# Designing a nanobody against a Cellulomonas polyketide cyclase

The target is a polyketide cyclase from Cellulomonas, or possibly one domain of it. The site spans part of its strands and neighbouring loops.

Target sequence: MGRVTSIPIDAVVRSFPVDAATAWELVADLRNHERWIPLTRVSLDGPARVGARVTAVSGPFARRGFPGLADVMTIDRYDPPAGAEPGVATFTKTGHVLKGHASIVVVAAGPSSSRVFWSEDVYLAGPLPRRLTGALVSPFLGAMVRYALMRARQDARATDRLRNR

Starting nanobody: QVQLQESGGGLVQPGGSLRLSCAASGSLSNFLVMGWYRQAPGKQRELVAAIYGEGSIYYADSVKGRFTISRDNAKNTVYLQMNSLKPEDTAVYYCTAFLRRNLKMYWGQGTQVTVSS

Here is the predicted structure of the unmutated complex.
């Protein structure tokens, strides 16, 4: 069914001050990504599960429903963390412009801490070599991922404060 | 594809020391995280210590200051040095690793550690 996607050694990684299950609920629900990624709306066809389609549209007026750059993905793997097992979500990009894969992995780093790995292995559709278009988009995707994870960590801190009340 | 072989378990008196080794079938750079779990009879497996690809380390509170995790990249081996052992440390200890290429967790067969007064 779904293709297993790898995590490269240079994947973006961040420590989260919440357990793995809480970090997973924040970062693996792609609808939360629109709060963190500028100028982007996210929609999901039904519940998050293998085979579901996720569409992220980015652009100056994307949040108002206008067209923009569409990142269309199919969920290949959606395994929440369980006991000793890390949480794993993987995606295949099937849109008209963006191709490739993305992965989000959440591992426990303690009872109240976790680590989130996020990778984007993306190239552009069309006649240009995948390595070239991948190299061109990679810095922008890396910056976006780092920013999104910073915002997600802020949300994790807020969630932790509410639970401790 | 990935094989993890533990060694170094055994019987030891309280206060004693053991060093567990976990030899991997390939380069340690292949893993996002390697670590040690333990399972005492009738209890759930618990994470004891982990070392992440960039070198950061986690220890369970029950073992901090007594256990040290380390790795030797040349030997593709991860170690758990266990000092000041207590009867409560008695368990089967499992080496684990999470592989980058298929995002799958692998387990060793386990090695028994028994701390007997």
């Amino acid at each position: 069914m779904g293709r297993v996607t790898s995590i490269p050694i240079d994947a973006v990684v961040r420590s989260f001050p919440v357990d793995a299950a809480t970090a997973w609920e924040l970062v693996a629900d792609l609808r939360n990504h629109e709060r963190w990624i500028p100028l982007t709306r996210v929609s999901l066809d039904g519940p998050a599960r293998v085979g579901a389609r996720v569409t992220a549209v980015s652009g100056p007026f994307a949040r108002r429903g206008f067209p923009g750059l569409a990142d269309v993905m199919t969920i290949d793997r959606y395994d929440p963390p369980a006991g000793a097992e890390p949480g794993v979500a993987t995606f295949t990009k099937t849109g008209h412009v963006l191709k490739g894969h993305a992965s989000i992995v959440v591992v426990a780093a303690g009872p109240s801490s976790s680590r989130v790995f996020w990778s984007e292995d993306v190239y552009l559709a069309g006649p240009l070599p995948r390595r070239l278009t991948g190299a061109l988009v990679s810095p922008f995707l890396g910056a976006m991922v780092r920013y999104a994870l910073m915002r997600a960590r802020q949300d994790a801190r807020a969630t932790d404060r509410l639970r401790n009340r | 594809q990935v094989q993890l072989q533990e060694s170094g378990g055994g019987l030891v008196q309280p206060g004693g020391s053991l060093r567990l080794s976990c030899a991997a079938s390939g380069s340690l750079s292949n893993f996002l995280v390697m670590g040690w779990y333990r399972q005492a009879p009738g209890k759930q497996r618990e994470l004891v210590a982990a070392i992440y690809g960039e070198g950061s380390i986690y220890y369970a509170d029950s073992v901090k200051g007594r256990f040290t995790i380390s790795r030797d990249n040349a030997k593709n081996t991860v170690y758990l040095q266990m000092n000041s052992l207590k009867p409560e440390d008695t368990a089967v200890y499992y080496c684990t690793a999470f592989l980058r290429r298929n995002l799958k967790m692998y387990w060793g067969q386990g090695t028994q550690v028994t701390v007997s007064s």

Numbering is sequential along each chain, with no antibody scheme. The structures and binding effects here may be plausible, but all are computed rather than measured. Each mutant makes one substitution in the running best, initially the starting nanobody, and is compared with it.

## CDR2 and CDR3 at the strands and loops

The binder's Ser56, in CDR2, hydrogen-bonds to target Arg115. What is the expected effect of Ser56→Asp on binding?

Prediction: enhanced binding. Asp56 forms a salt bridge with Arg115, probably gaining from the attraction of opposite charges. This mutant becomes the running best.

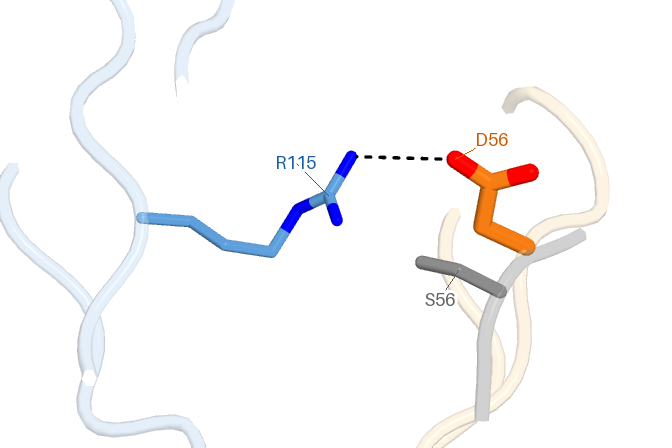
Ser56→Asp beside Arg115, with the old side chain gray, the new one orange and target residues blue. The close-ups each come from a single predicted structure, whose polar contacts are dashed; some don't hold up in repeat predictions, and the text doesn't count them.

In CDR3, Arg100 hydrogen-bonds to the backbone of target Ile7 and Pro8, partly through its own backbone, and rests against Ile9. Would you expect Arg100→Pro to destabilise the complex?

Prediction: yes, severely. Pro100 makes no lasting contact, and the binder's Met105 loses target Ala84. Proline lacks both a backbone NH and arginine's long side chain, and either loss could matter.

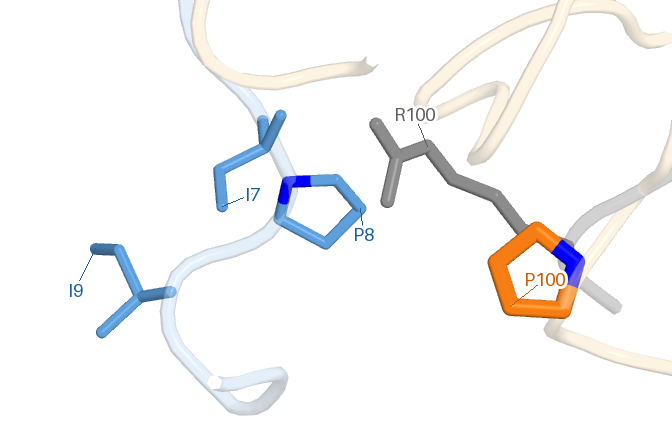
Arg100→Pro with target Ile7, Pro8 and Ile9.

Arg100→Leu puts a hydrophobic side chain against the same Ile7–Ile9 stretch. Is this a better, worse or equivalent binder?

Prediction: much worse. No reliable bound arrangement emerges. Leucine retains the backbone NH, which suggests that arginine's side chain itself matters.

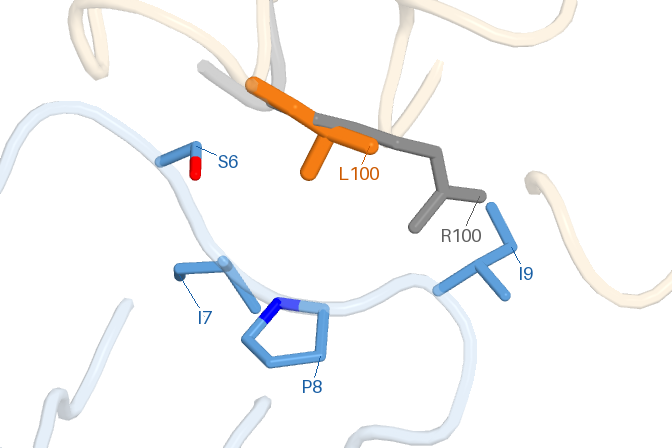
Arg100→Leu with target Ser6 through Ile9.

Glu54, in CDR2, forms a salt bridge with target Arg115. Is binding weaker or stronger with Glu54→Asp?

Prediction: neither. The shorter acid still reaches Arg115, apparently serving equally well. The running best keeps Glu54.

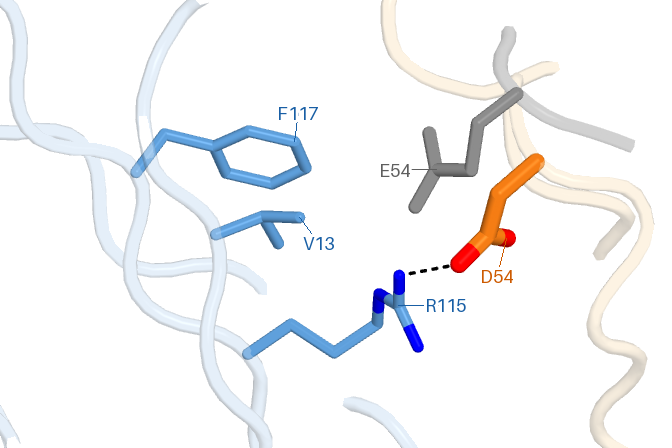
Glu54→Asp with target Val13, Arg115 and Phe117.

Leu103, in CDR3, nestles against target Ser6, Ile7, Val88 and Val105, while its backbone hydrogen-bonds to Arg77. Does Leu103→Lys improve binding?

Prediction: no, it binds far worse. The model cannot place this mutant with confidence. Burying a charge in this largely hydrophobic patch is probably costly.

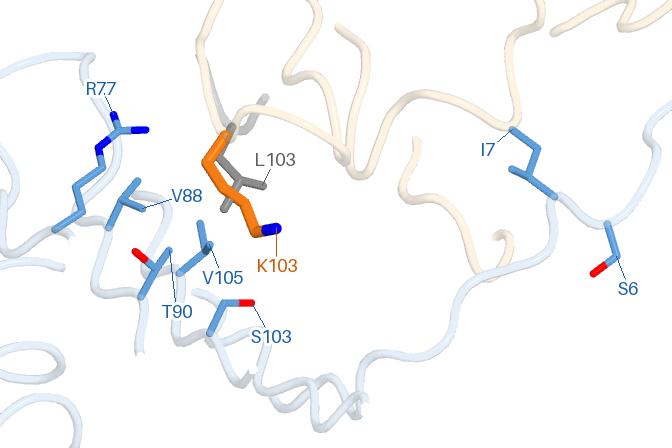
Leu103→Lys among target residues including Ile7, Arg77, Val88 and Val105.

Arg100→Val brings a short, branched side chain to the binder position that grips target Ile7, Pro8 and Ile9. What effect should it have?

Prediction: greatly diminished binding. Val100 touches only Ile7, without the hydrogen bonds. Elsewhere, the binder's Tyr52 gains Phe117, but the Glu54–Arg115 bridge and Met105–Ala84 contact disappear. All three replacements suggest that arginine's reach and hydrogen bonding anchor CDR3.

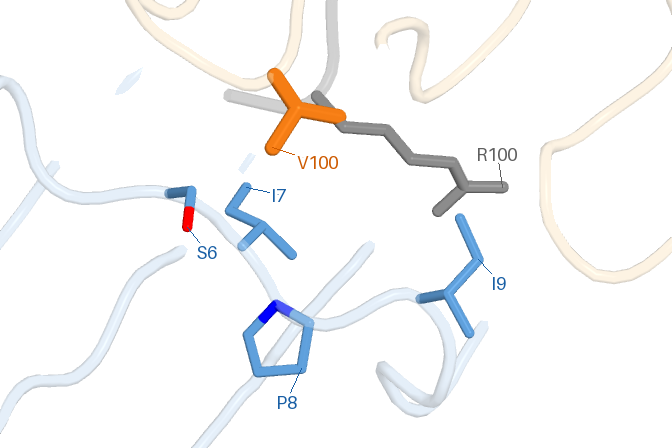
Arg100→Val with target Ser6 through Ile9.

The binder's Met105, in CDR3, lies against the target loop of Ala84, Glu85 and Pro86. Would Met105→Leu destabilise the complex?

Prediction: no, the complex is likely stabilised. Leu105 touches the same residues, so the contacts do not explain the gain; a less flexible side chain may settle more readily. This mutant becomes the running best.

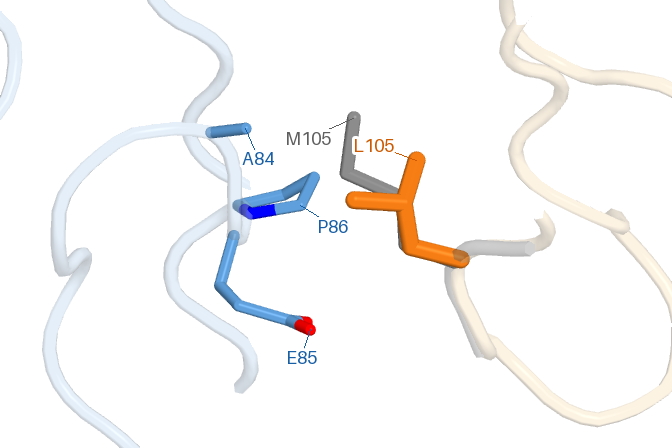
Met105→Leu against target Ala84, Glu85 and Pro86.

## CDR1 and CDR2 around target Phe117 and Arg115

Leu32, in CDR1, sits against target Ile7 and Phe117. Does Leu32→Arg make a better, worse or equivalent binder?

Prediction: much worse. No dependable binding position is found, probably because a long, charged side chain suits these hydrophobic neighbours poorly.

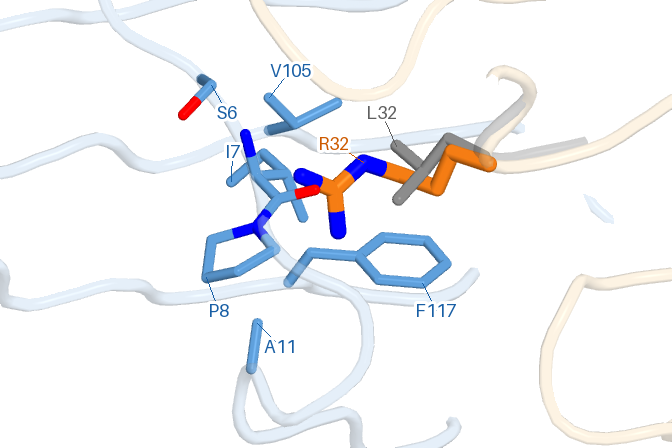
Leu32→Arg, overlaid on the earlier design's pose, near target residues including Ile7, Val105 and Phe117.

In the running best, Glu54 touches target Val13 as well as pairing with Arg115. Is binding weaker or stronger with Glu54→Ser?

Prediction: far weaker, with no trustworthy model of the complex. Serine cannot form the salt bridge that aspartate preserved, so this design seems to depend on an acid here.

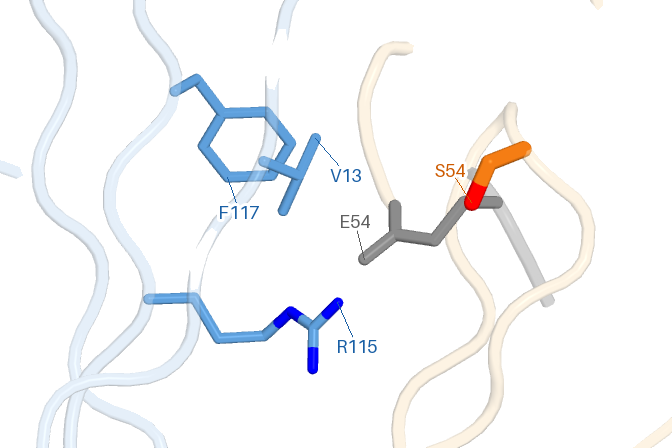
Glu54→Ser with target Val13, Arg115 and Phe117.

Leu32→Met offers target Ile7 and Phe117 an unbranched hydrophobic partner. Does it improve binding?

Prediction: no, it binds worse, though the loss is smaller than with arginine. Met32 keeps both contacts and adds target Val105, while the binder's Val33 reaches Val107. The added contacts leave the decline unexplained; leucine's compact shape may simply fit better.

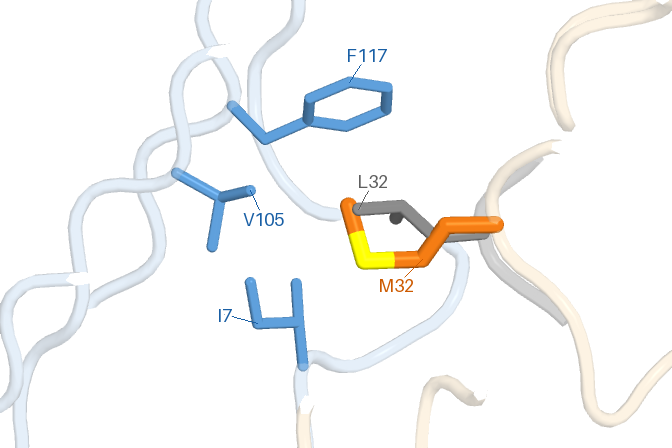
Leu32→Met with target Ile7, Val105 and Phe117.

Tyr58, in CDR2, lies on target Ala109 and Gly110. What is the expected effect of Tyr58→Asp?

Prediction: enhanced binding. Asp58 gives up Gly110, keeps Ala109 and forms a salt bridge with Arg115, while Glu54 loses its own. The binder's framework Leu47 now meets Ala109, and Tyr52 gains Phe117 but loses a hydrogen bond to the Ala108 backbone. Position 58 may offer an acid a better approach to Arg115. This mutant becomes the running best.

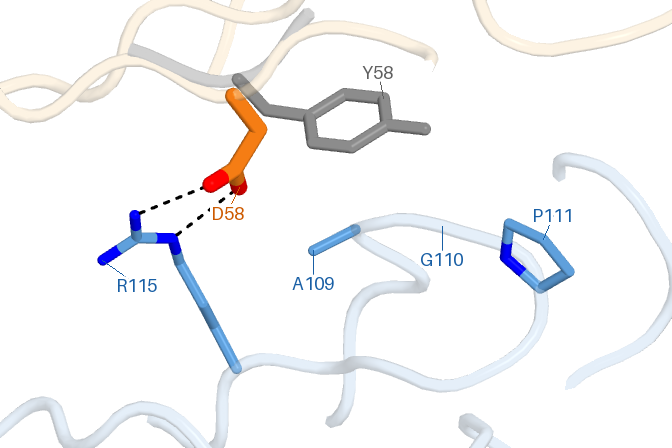
Tyr58→Asp with target Ala109, Gly110, Pro111 and Arg115.

## Across the three CDRs

The binder's Leu103 still contacts target Ser6, Ile7, Val88 and Val105, with a backbone hydrogen bond to Arg77. Would Leu103→Pro destabilise the complex?

Prediction: yes, it likely does. Pro103 retains only Ile7 and the Arg77 bond. The binder's Asn102 trades its bond to Arg77 for one to Thr5, and target Val105 loses Phe98 but gains Leu32. Proline avoids lysine's charge but seems too short to fill the patch.

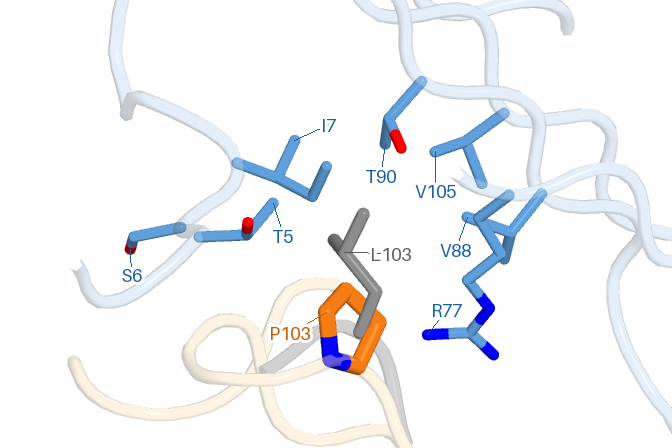
Leu103→Pro among target residues including Thr5, Ile7, Arg77, Val88 and Val105.

Lys104, in CDR3, has no persistent contact with the target. Is the Lys104→Arg mutant better, worse or equivalent?

Prediction: equivalent. Arg104 also stays clear of the target and has the same charge, so presumably little changes. Lys104 remains.

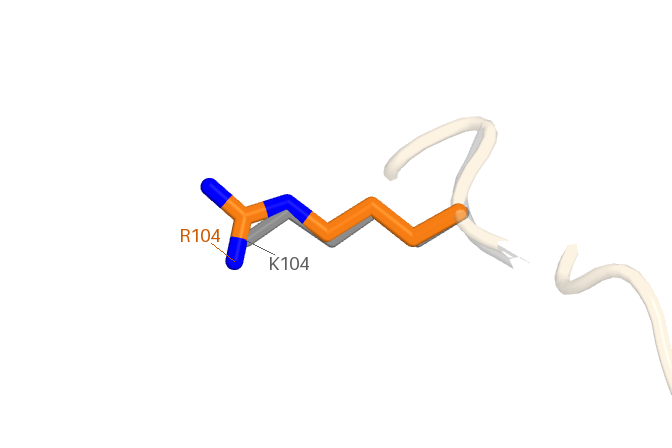
Lys104→Arg, with no target residue near enough to draw.

Ser29, in CDR1, likewise makes no steady contact. Is binding weaker or stronger with Ser29→Phe?

Prediction: neither. The ring only grazes target Ile9, probably burying too little surface to matter. Ser29 stays.

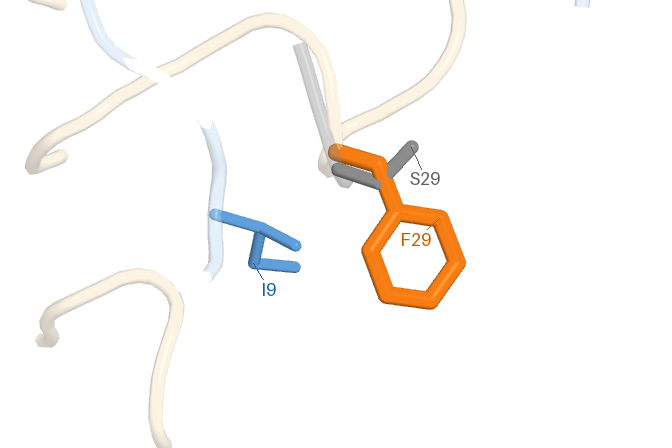
Ser29→Phe near target Ile9.

With Asp58 in place, the binder's Glu54 only brushes target Val13, Arg115 and Phe117. Does Glu54→Ser improve binding in this setting?

Prediction: no, binding stays about the same. Ser54 holds no steady contact, and Leu32 picks up target Val105. The substitution that was so damaging earlier is now tolerated, probably because Asp58 has taken over the bridge to Arg115. The running best keeps Glu54.

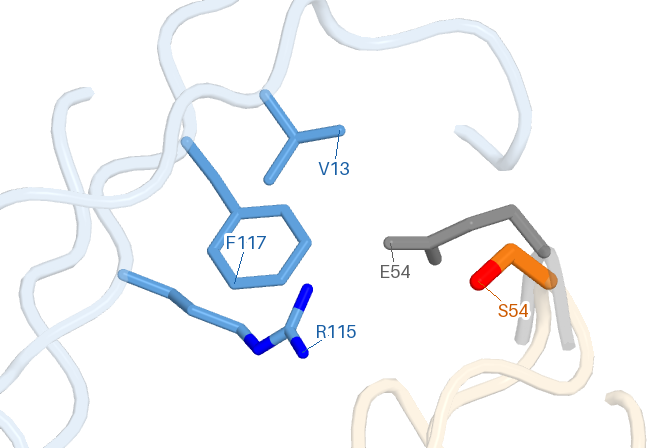
Glu54→Ser in the Asp58 design, with target Val13, Arg115 and Phe117.

## What this target wants

The best design carries Ser56→Asp, Met105→Leu and Tyr58→Asp. It is predicted to bind far better than the starting nanobody, with a confidently modelled interface.

Final sequence: QVQLQESGGGLVQPGGSLRLSCAASGSLSNFLVMGWYRQAPGKQRELVAAIYGEGDIDYADSVKGRFTISRDNAKNTVYLQMNSLKPEDTAVYYCTAFLRRNLKLYWGQGTQVTVSS

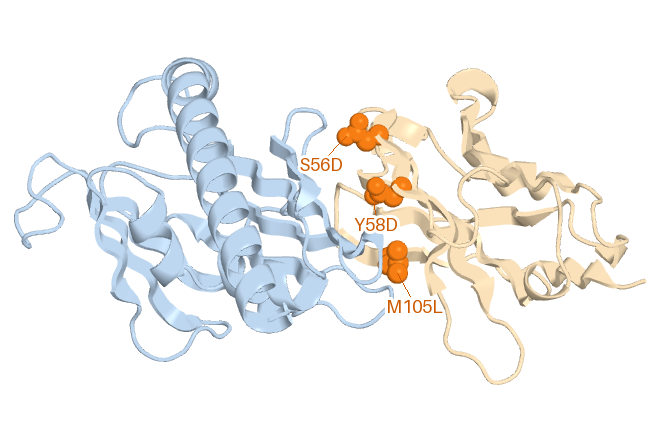
The whole final complex, with the target pale blue, the binder pale orange and side chains that differ from the start as orange spheres.

The predictions favor a pair of acids facing target Arg115, best placed at binder positions 56 and 58; with both present, position 54 no longer needs one. They favor Arg100 along the target's Ile7–Ile9 stretch, and leucine at three binder positions: 32 against Ile7 and Phe117, 103 against Ile7, Val88 and Val105, and 105 against the Ala84–Pro86 loop. The binder's Tyr37, Leu47, Tyr52, Phe98, Asn102 and Trp107 also make contact but go untested.

The changes to avoid, by these predictions, are a positive charge at binder position 32 or 103, methionine at 32, proline at 103, and proline, leucine or valine at 100. The substitutions tried at the peripheral positions 29 and 104 offer no expected gain.